A tryptophan on one of the target's helices lay at the heart of this binding site, contacted by both chains of an antibody Fv. The target was a Rho termination factor-like N-terminal domain-containing protein from Bacillota, possibly just one domain of it. All structures and binding changes here came from computational prediction, and none was measured.

Target sequence: MILGVSILAKIYAPNKGYAGVTAGVSFSNGVGETEDKWLIQWFKNKGYKVVEEKKLEELTVAELRKMAAEKGIEGYSDMRKAELIKTLEG

Starting Fv: VH: QVQLVQSGAEVKKPGSSVKVSCKASGYTFTDYFMSWVRQAPGQGLEYLGYIDPENDLANYNEKFKGRVTITADKSTSTAYMELSSLRSEDTAVYYCARQPIFSGGPPGKYVWGQGTMVTVSS VL: DVVMTQSPLSLPVTLGQPASISCRSSQSLLQPLGVLALNWFQQRPGQSPRRLIYKASDRDSGVPDRFSGSGSGTDFTLKISRVEAEDVGVYYCMQHVNSQITFGQGTKLEIK

In silico complex, binder last:
């Protein structure tokens, strides 16, 4: 975890068709999202599948370029922050 | 029918620790979070944190992180709050409360313990 | 942290008259499906707190209908339509929009 960056997590309910609200998180087709660090761990402890993502808007341009380089994206040194974010989100 | 019964009053010296117990009865202990709230004399309510007794995951008010530990014993249906490195400012009534709002369990009321007075003095 | 600000902090009221207590949050308390993560608690002198209102406007069971809650987003109000002697105490709003919980400072209601 990079210090100072918010984590966005996708939470996958055991029932893949689940729609509803659990712990203040809205689920659609078995998928919910949260940035709350405590809830992320709580869902993990309850046996949900959790996929964590860094919130790219909180990274510096230098950090975003490093991620782009690690992913093999060409031309990243010429991109502005918004363009880097768009490219990394796919 | 739902009851939360807390341990008795404590007098402590600065720098020591206190551990307050909260015995729950009349409901399924693991269905609700247990929270801890304190109130200094003449002051408002201040949230310390809570625990999910089913998985022992606690969440703390950042102000108290590092000094507060919240635990639960399923076998006795008892929650505990321990506050270390006590200061005179920690003199307060400490409450446990059954918390319904983040639990995956059934809906229900807040239920409060009777409070435990902790006095920190030289 | 979500900061909860109550006003007034002291509220003297004549018996039988209405009272109104305001609570403002530093960020929205709106959760999915339109749920407002705002509770009101009452603490009578010498007693543990009790919940009066949840979801900003829903009365807890056993709470008299002279108590009502309203609000949206960041601004919330607790109203007592006709204050009775038993209403003396301190009133707290509390937010739970995320996993961190905070109280307002409290409003002390007194009979003039």
């Amino acid at each position: 975890m990079i210090l100072g960056v918010s984590i966005l997590a996708k939470i996958y309910a055991p029932n893949k068709g689940y729609a509803g609200v659990t712990a203040g998180v809205s689920f659609s087709n078995g998928v919910g999202e949260t940035e709350d660090k405590w809830l992320i761990q709580w869902f993990k402890n309850k046996g949900y599948k959790v996929v964590e993502e860094k919130k790219l808007e909180e990274l510096t341009v230098a950090e975003l370029r490093k991620m782009a380089a690690e992913k093999g994206i060409e031309g990243y040194s010429d991109m502005r922050k918004a363009e880097l974010i768009k490219t990394l989100e796919g | 029918q739902v009851q939360l019964v807390q341990s008795g009053a404590e007098v402590k010296k600065p720098g020591s620790s206190v551990k307050v117990s909260c015995k729950a009865s009349g409901y399924t202990f693991t269905d609700y979070f247990m929270s801890w709230v304190r109130q200094a004399p003449g002051q408002g309510l201040e949230y310390l944190g809570y625990i999910d007794p089913e998985n022992d995951l606690a969440n703390y008010n950042e102000k108290f992180k590092g000094r507060v530990t919240i635990t639960a014993d399923k076998s006795t249906s008892t929650a505990y709050m321990e506050l270390s490195s006590l200061r005179s400012e920690d003199t307060a009534v400490y409450y446990c409360a059954r918390q319904p709002i983040f639990s995956g369990g059934p809906p229900g009321k807040y239920v409060w313990g009777q409070g435990t007075m902790v006095t920190v003095s030289s | 942290d979500v900061v909860m600000t109550q006003s007034p902090l002291s509220l003297p009221v004549t018996l039988g008259q209405p009272a109104s207590i305001s609570c403002r949050s530093s960020q929205s308390l709106l959760q999915p499906l339109g749920v407002l993560a705002l509770n009101w608690f009452q603490q009578r002198p010498g007693q543990s707190p009790r919940r009066l209102i949840y979801k900003a406007s829903d009365r807890d069971s056993g709470v008299p209908d002279r108590f009502s809650g309203s609000g949206s987003g960041t601004d919330f109000t607790l109203k007592i339509s006709r204050v009775e002697a038993e209403d003396v105490g301190v009133y707290y709003c509390m937010q739970h929009v995320n996993s961190q919980i905070t109280f307002g400072q409290g409003t002390k209601l007194e009979i003039k």

Residues are numbered sequentially along each chain, with the binder's marked heavy or light. At the start, target Trp38 was surrounded by heavy Phe33, Tyr50, Leu57 and Asn59 and light Ser99. Nearby, heavy Asp52 hydrogen-bonded to target Trp42 and joined heavy Glu54 in forming salt bridges with target Lys46.

## Mutant 1: heavy 102 and 103

Tyrosine in place of heavy Phe102, with glutamate in place of heavy Ser103, strengthened predicted binding. In CDR-H3, the phenylalanine had only grazed target Ala23 and Trp42, and the serine had no steady partner. Now the tyrosine packed against target Thr22, while the glutamate lay against target Val21 and shared a backbone hydrogen bond with it. Heavy Ile101 gained a similar bond to target Ala23, and light Gln31 bonded to the backbone of target Gly24, although heavy Asn55 and light Pro32 and Leu33 lost packing.

Backbone pairing with the target's strand probably helped, but neither mutation could be credited alone. Both were kept in what became the current lead.

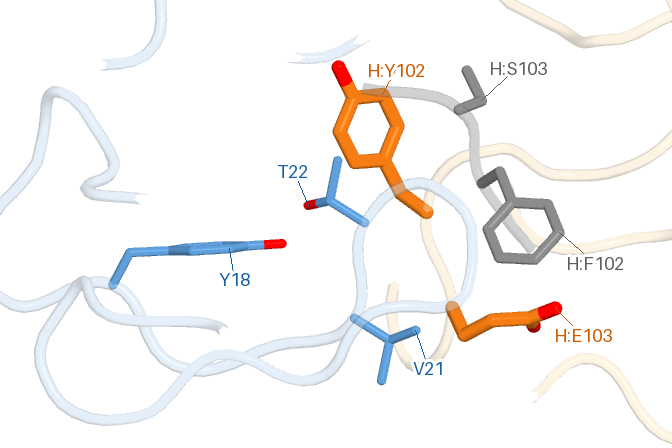
Heavy Tyr102 and Glu103 (orange) with target Tyr18, Val21 and Thr22 (blue), the old side chains (gray) overlaid on the new pose. Throughout, dashed lines are the polar contacts of just the one model drawn; some don't hold up in repeat predictions, and the text doesn't count them.

## Mutant 2: heavy 59

The mutant with leucine in place of heavy Asn59 looked, in the prediction, like a large step backward. This CDR-H2 asparagine had rested against target Trp38, and the mutant could not be placed reliably. Since leucine is similar in size, the flat, polar amide may have mattered.

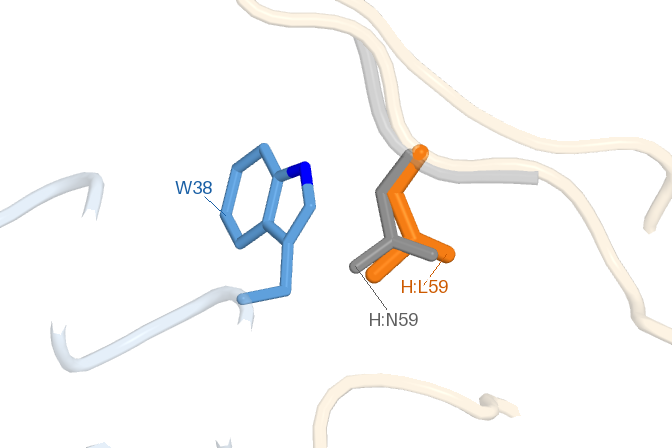
Leucine in place of heavy Asn59, with target Trp38.

## Mutant 3: heavy 33

With alanine in place of heavy Phe33, the binder was predicted to hold the target far more loosely than the current lead did. The CDR-H1 ring had spanned target Ala23, Trp38 and Trp42. No dependable pose emerged, plausibly because a methyl group could not fill that space.

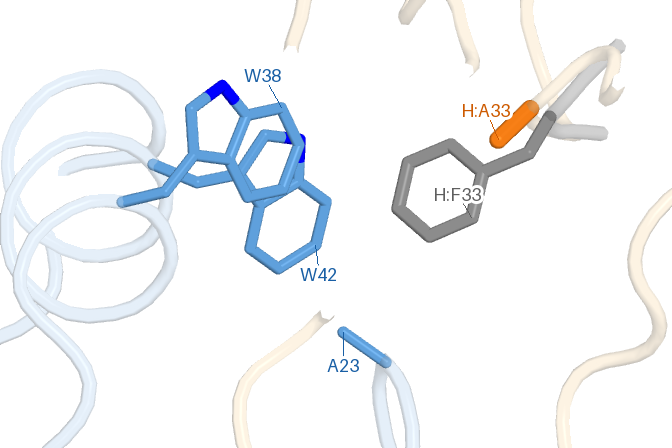
Alanine in place of heavy Phe33, overlaid on the earlier pose with target Ala23, Trp38 and Trp42.

## Mutant 4: heavy 33 and 55

Consider leucine in place of heavy Phe33, with phenylalanine in place of heavy Asn55. Relative to the current lead, predicted affinity was sharply lowered, and the pose was uncertain. Losing the ring beside the target's tryptophans may again have hurt, but its effect could not be separated from that of enlarging Asn55 in CDR-H2.

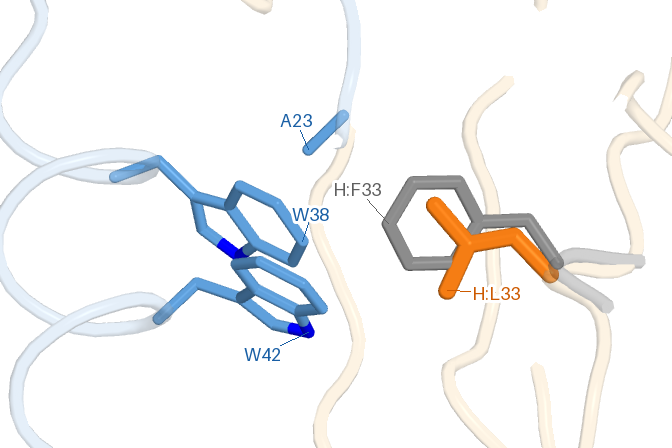
Leucine in place of heavy Phe33, overlaid on the earlier pose with target Ala23, Trp38 and Trp42.

## Mutant 5: heavy 101

With tyrosine in place of heavy Ile101, computed affinity went down steeply. The CDR-H3 isoleucine had packed against target Ala23 and Trp42 while bonding to the Ala23 backbone. A bulky ring may not have fitted there, though no reliable pose was available to confirm this.

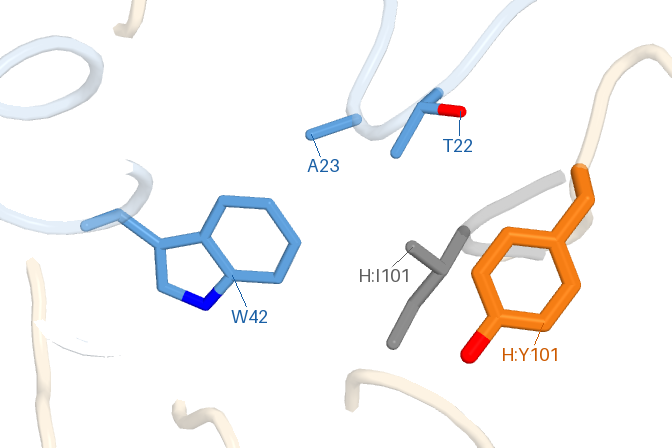
Tyrosine in place of heavy Ile101, overlaid on the earlier pose with target Thr22, Ala23 and Trp42.

## Mutant 6: heavy 57

Isoleucine in place of heavy Leu57 greatly weakened predicted binding and left the pose unresolved. The CDR-H2 leucine had nestled against Trp38, Gln41 and Trp42 on the target's helix. Isoleucine is equally large but branches nearer the backbone, suggesting that this surface selected for shape as well as hydrophobicity.

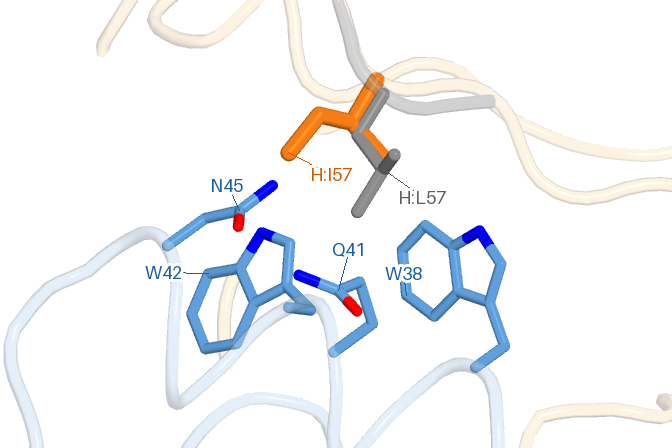
Isoleucine in place of heavy Leu57, overlaid on the earlier pose with target Trp38, Gln41, Trp42 and Asn45.

## Mutant 7: heavy 55

The mutant with arginine in place of heavy Asn55 honestly looked like a major predicted setback. The asparagine had only brushed target Trp42, Asn45 and Lys46, yet the mutant found no convincing pose. Repulsion from Lys46 was possible, but such light contacts did not explain the loss.

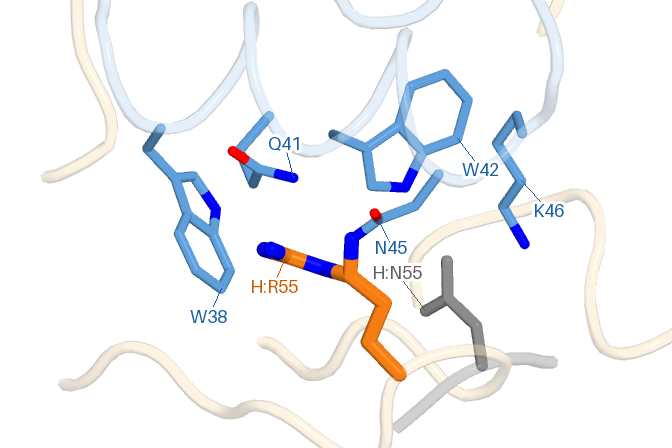
Arginine in place of heavy Asn55, with target Trp38, Gln41, Trp42, Asn45 and Lys46.

## Mutant 8: light 96

With asparagine in place of light His96, the binder was expected to hold the target more tightly than the current lead did. The CDR-L3 histidine had pressed against target Gly24, which the smaller amide scarcely reached. Less contact did not obviously explain a gain, though crowding may have eased. The mutation was carried forward.

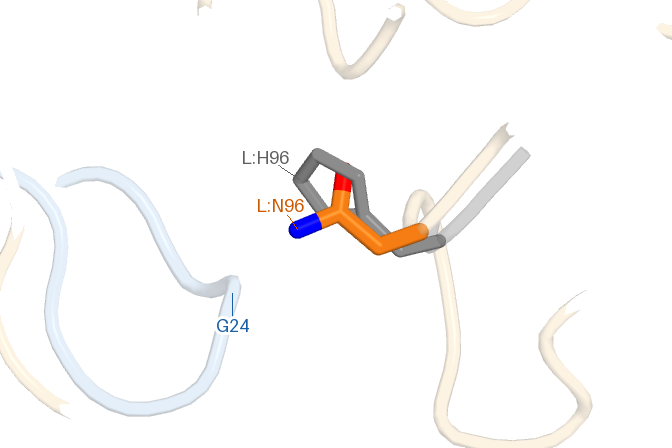
Asparagine in place of light His96, with target Gly24.

## Mutant 9: heavy 103

Consider valine in place of heavy Glu103. Predicted affinity was lowered relative to the current lead. Valine kept both the packing and the backbone bond with target Val21, so the contacts left the decline unexplained.

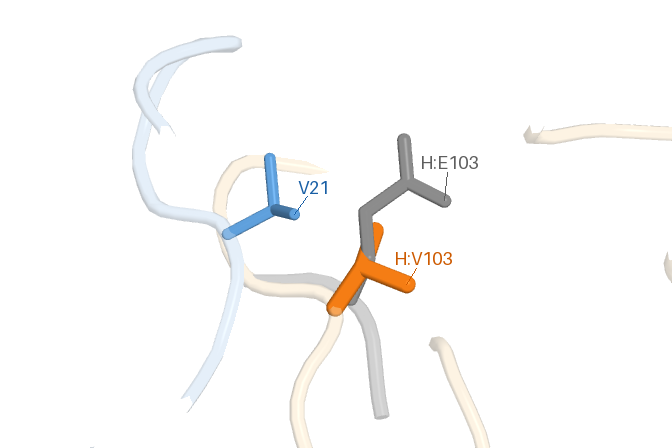
Valine in place of heavy Glu103, with target Val21.

## Mutant 10: light 33

With isoleucine in place of light Leu33, modelled affinity fell a long way, and no trustworthy pose remained. In the current lead, this CDR-L1 leucine lay against target Phe27 and Ser28. Branching next to the backbone may have spoiled the loop's fit to that strand.

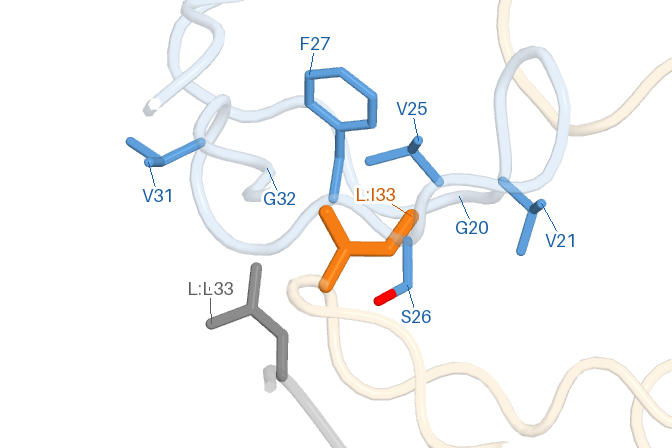
Isoleucine in place of light Leu33, overlaid on the earlier pose with target Gly20, Val21, Val25, Ser26, Phe27, Val31 and Gly32.

## Mutant 11: light 98

Glycine in place of light Asn98 severely weakened predicted binding. The asparagine had packed against target Asp36, and the mutant had no clear pose. Lacking a side chain, glycine frees the backbone, which could have loosened CDR-L3.

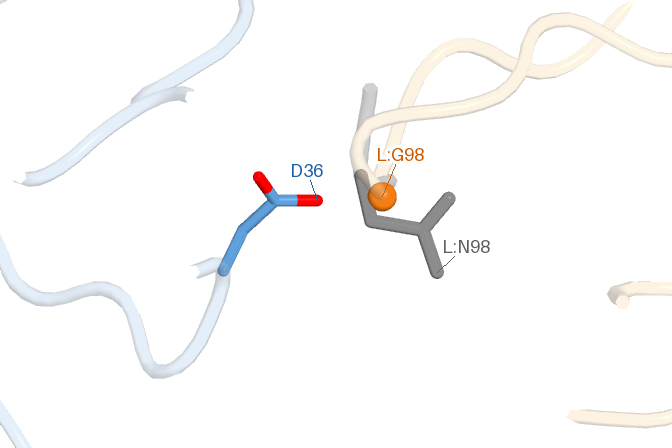
Glycine in place of light Asn98, overlaid on the earlier pose with target Asp36.

## Mutant 12: heavy 55

The mutant with aspartate in place of heavy Asn55 looked like a big step backward in predicted binding. The pose changed, and a position that had skimmed target Trp42, Asn45 and Lys46 now grazed target Lys81. Since both charges had fared badly here, the loop may have depended on the neutral amide.

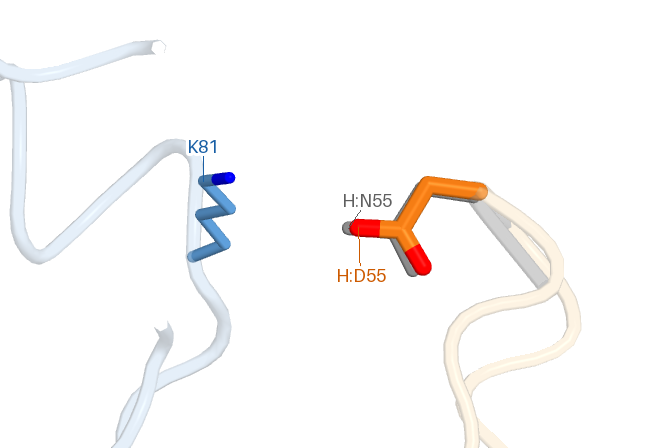
Aspartate in place of heavy Asn55, with target Lys81 and the old binder overlaid on the new pose.

## Mutant 13: light 98

With arginine in place of light Asn98, the binder was predicted to hold on about as tightly as the current lead, which stayed unchanged. Packing against target Asp36 dwindled to a glancing touch. That suggested glycine's problem had been flexibility more than lost contact.

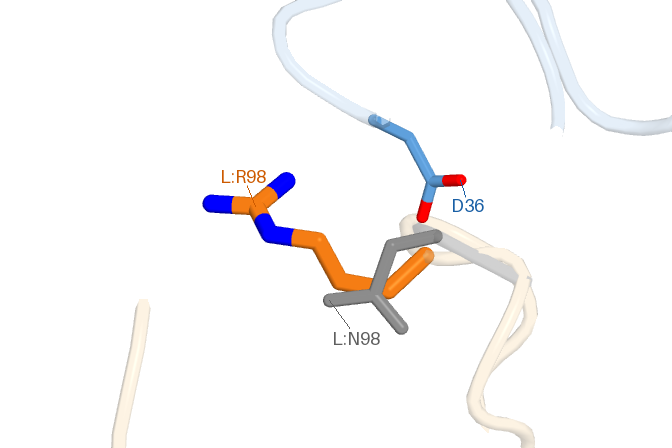
Arginine in place of light Asn98, with target Asp36.

## Mutant 14: heavy 59

Consider phenylalanine in place of heavy Asn59. Computed affinity dropped far below the current lead's, with no credible pose. Aromatic rings can stack on tryptophan, but like leucine, this one seemed a poor substitute for the compact amide beside target Trp38.

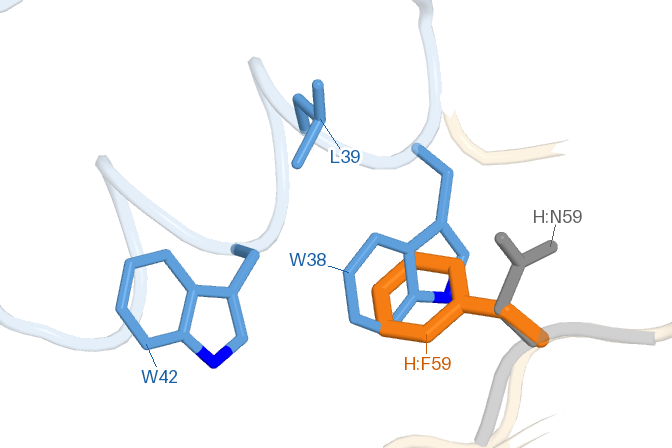
Phenylalanine in place of heavy Asn59, overlaid on the earlier pose with target Trp38, Leu39 and Trp42.

## Mutant 15: light 99

With arginine in place of light Ser99, predicted affinity went down sharply. The CDR-L3 serine had hydrogen-bonded to target Asp36 through both backbone and side chain, and touched target Trp38. Although its charge complemented Asp36, arginine gave no reliable pose, perhaps because it was too long.

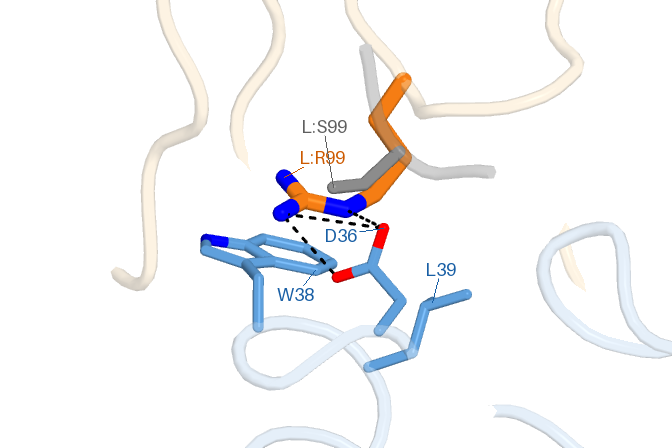
Arginine in place of light Ser99, with target Asp36, Trp38 and Leu39.

## Mutant 16: heavy 107

Glycine in place of heavy Pro107 strengthened predicted binding and joined the current lead. Neither residue touched the target steadily, so contacts offered no explanation. Removing proline's backbone constraint may have let CDR-H3 settle more comfortably.

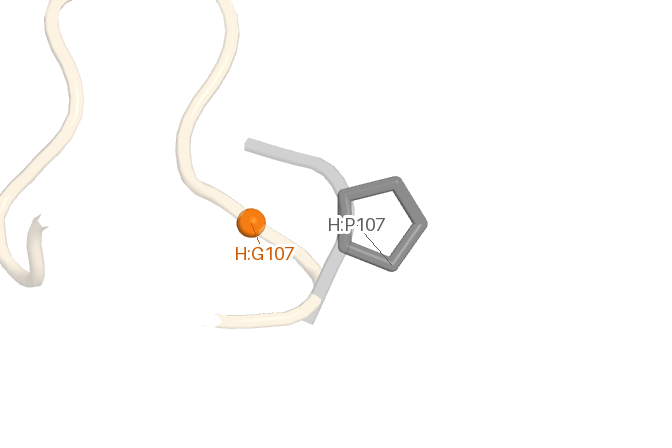
Glycine in place of heavy Pro107, with the old binder overlaid on the new pose and no target residue close enough to draw.

## Mutant 17: light 33

The mutant with asparagine in place of light Leu33 honestly looked like a wash in the prediction and was not kept. Leucine had by now rested on target Ser28 alone. Asparagine retained that contact and hydrogen-bonded to target Ser26 and the Phe27 backbone, while light Gln31 gained a bond to Ser26 and light Pro32 lost one. The new bonds may only have repaid the cost of shedding water.

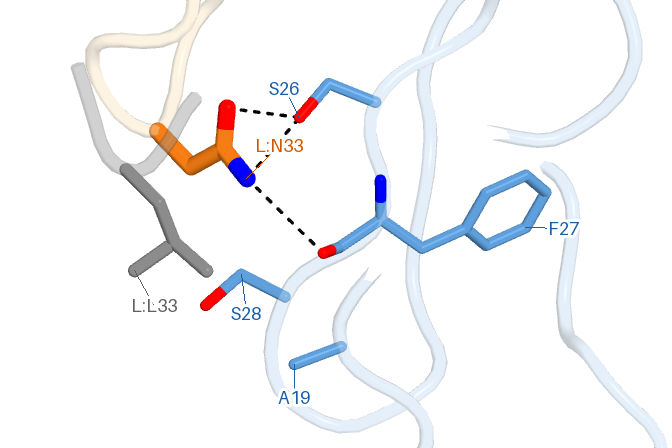
Asparagine in place of light Leu33, with target Ala19, Ser26, Phe27 and Ser28.

## Mutant 18: heavy 103 and light 32

With threonine in place of heavy Glu103 and lysine in place of light Pro32, the binder's predicted grip roughly matched the current lead's. Threonine preserved the contacts with target Val21. Lysine kept the CDR-L1 backbone bond to target Ser26 and added packing against Ser26, Ser28, Val31, Gly32 and Glu33. The mutations may each have been neutral or may have cancelled out, and neither was kept.

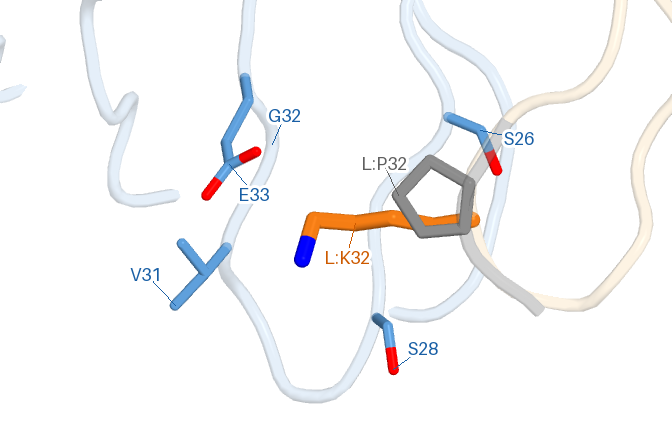
Lysine in place of light Pro32, with target Ser26, Ser28, Val31, Gly32 and Glu33.

## What the target wanted

The best design was mutant 16, carrying heavy Tyr102, Glu103 and Gly107 and light Asn96. It was predicted to bind far better than the start, with a confidently modelled interface.

Final Fv: VH: QVQLVQSGAEVKKPGSSVKVSCKASGYTFTDYFMSWVRQAPGQGLEYLGYIDPENDLANYNEKFKGRVTITADKSTSTAYMELSSLRSEDTAVYYCARQPIYEGGPGGKYVWGQGTMVTVSS VL: DVVMTQSPLSLPVTLGQPASISCRSSQSLLQPLGVLALNWFQQRPGQSPRRLIYKASDRDSGVPDRFSGSGSGTDFTLKISRVEAEDVGVYYCMQNVNSQITFGQGTKLEIK

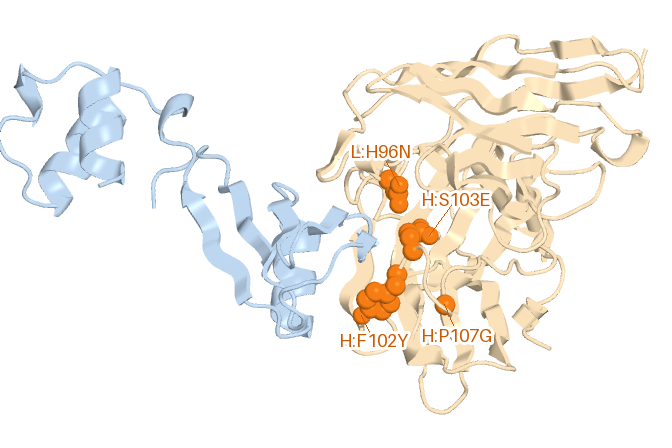
The final complex, with the target pale blue, the binder pale orange and side chains that differ from the start as orange spheres.

Around target Trp38 and Trp42, the predictions favored an exact fit from the heavy chain: an aromatic ring at 33, leucine at 57, a small amide at 59 and isoleucine at 101. Heavy Tyr50 and the acidic heavy Asp52 and Glu54 persisted at the interface but were never varied. Target Asp36 was best served by a small hydrogen-bonding residue at light 99.

Along target Val21 to Ala23, the predictions favored backbone pairing with CDR-H3, with heavy Tyr102 and Glu103 together. They also preferred glycine at heavy 107 and asparagine at light 96, despite little or no contact. Light 33 accepted leucine or asparagine, and light 98 asparagine or arginine. The changes to avoid were isoleucine at heavy 57 or light 33, hydrophobic residues at heavy 59, bulk at heavy 101 or light 99, charge at heavy 55, valine at heavy 103 and glycine at light 98.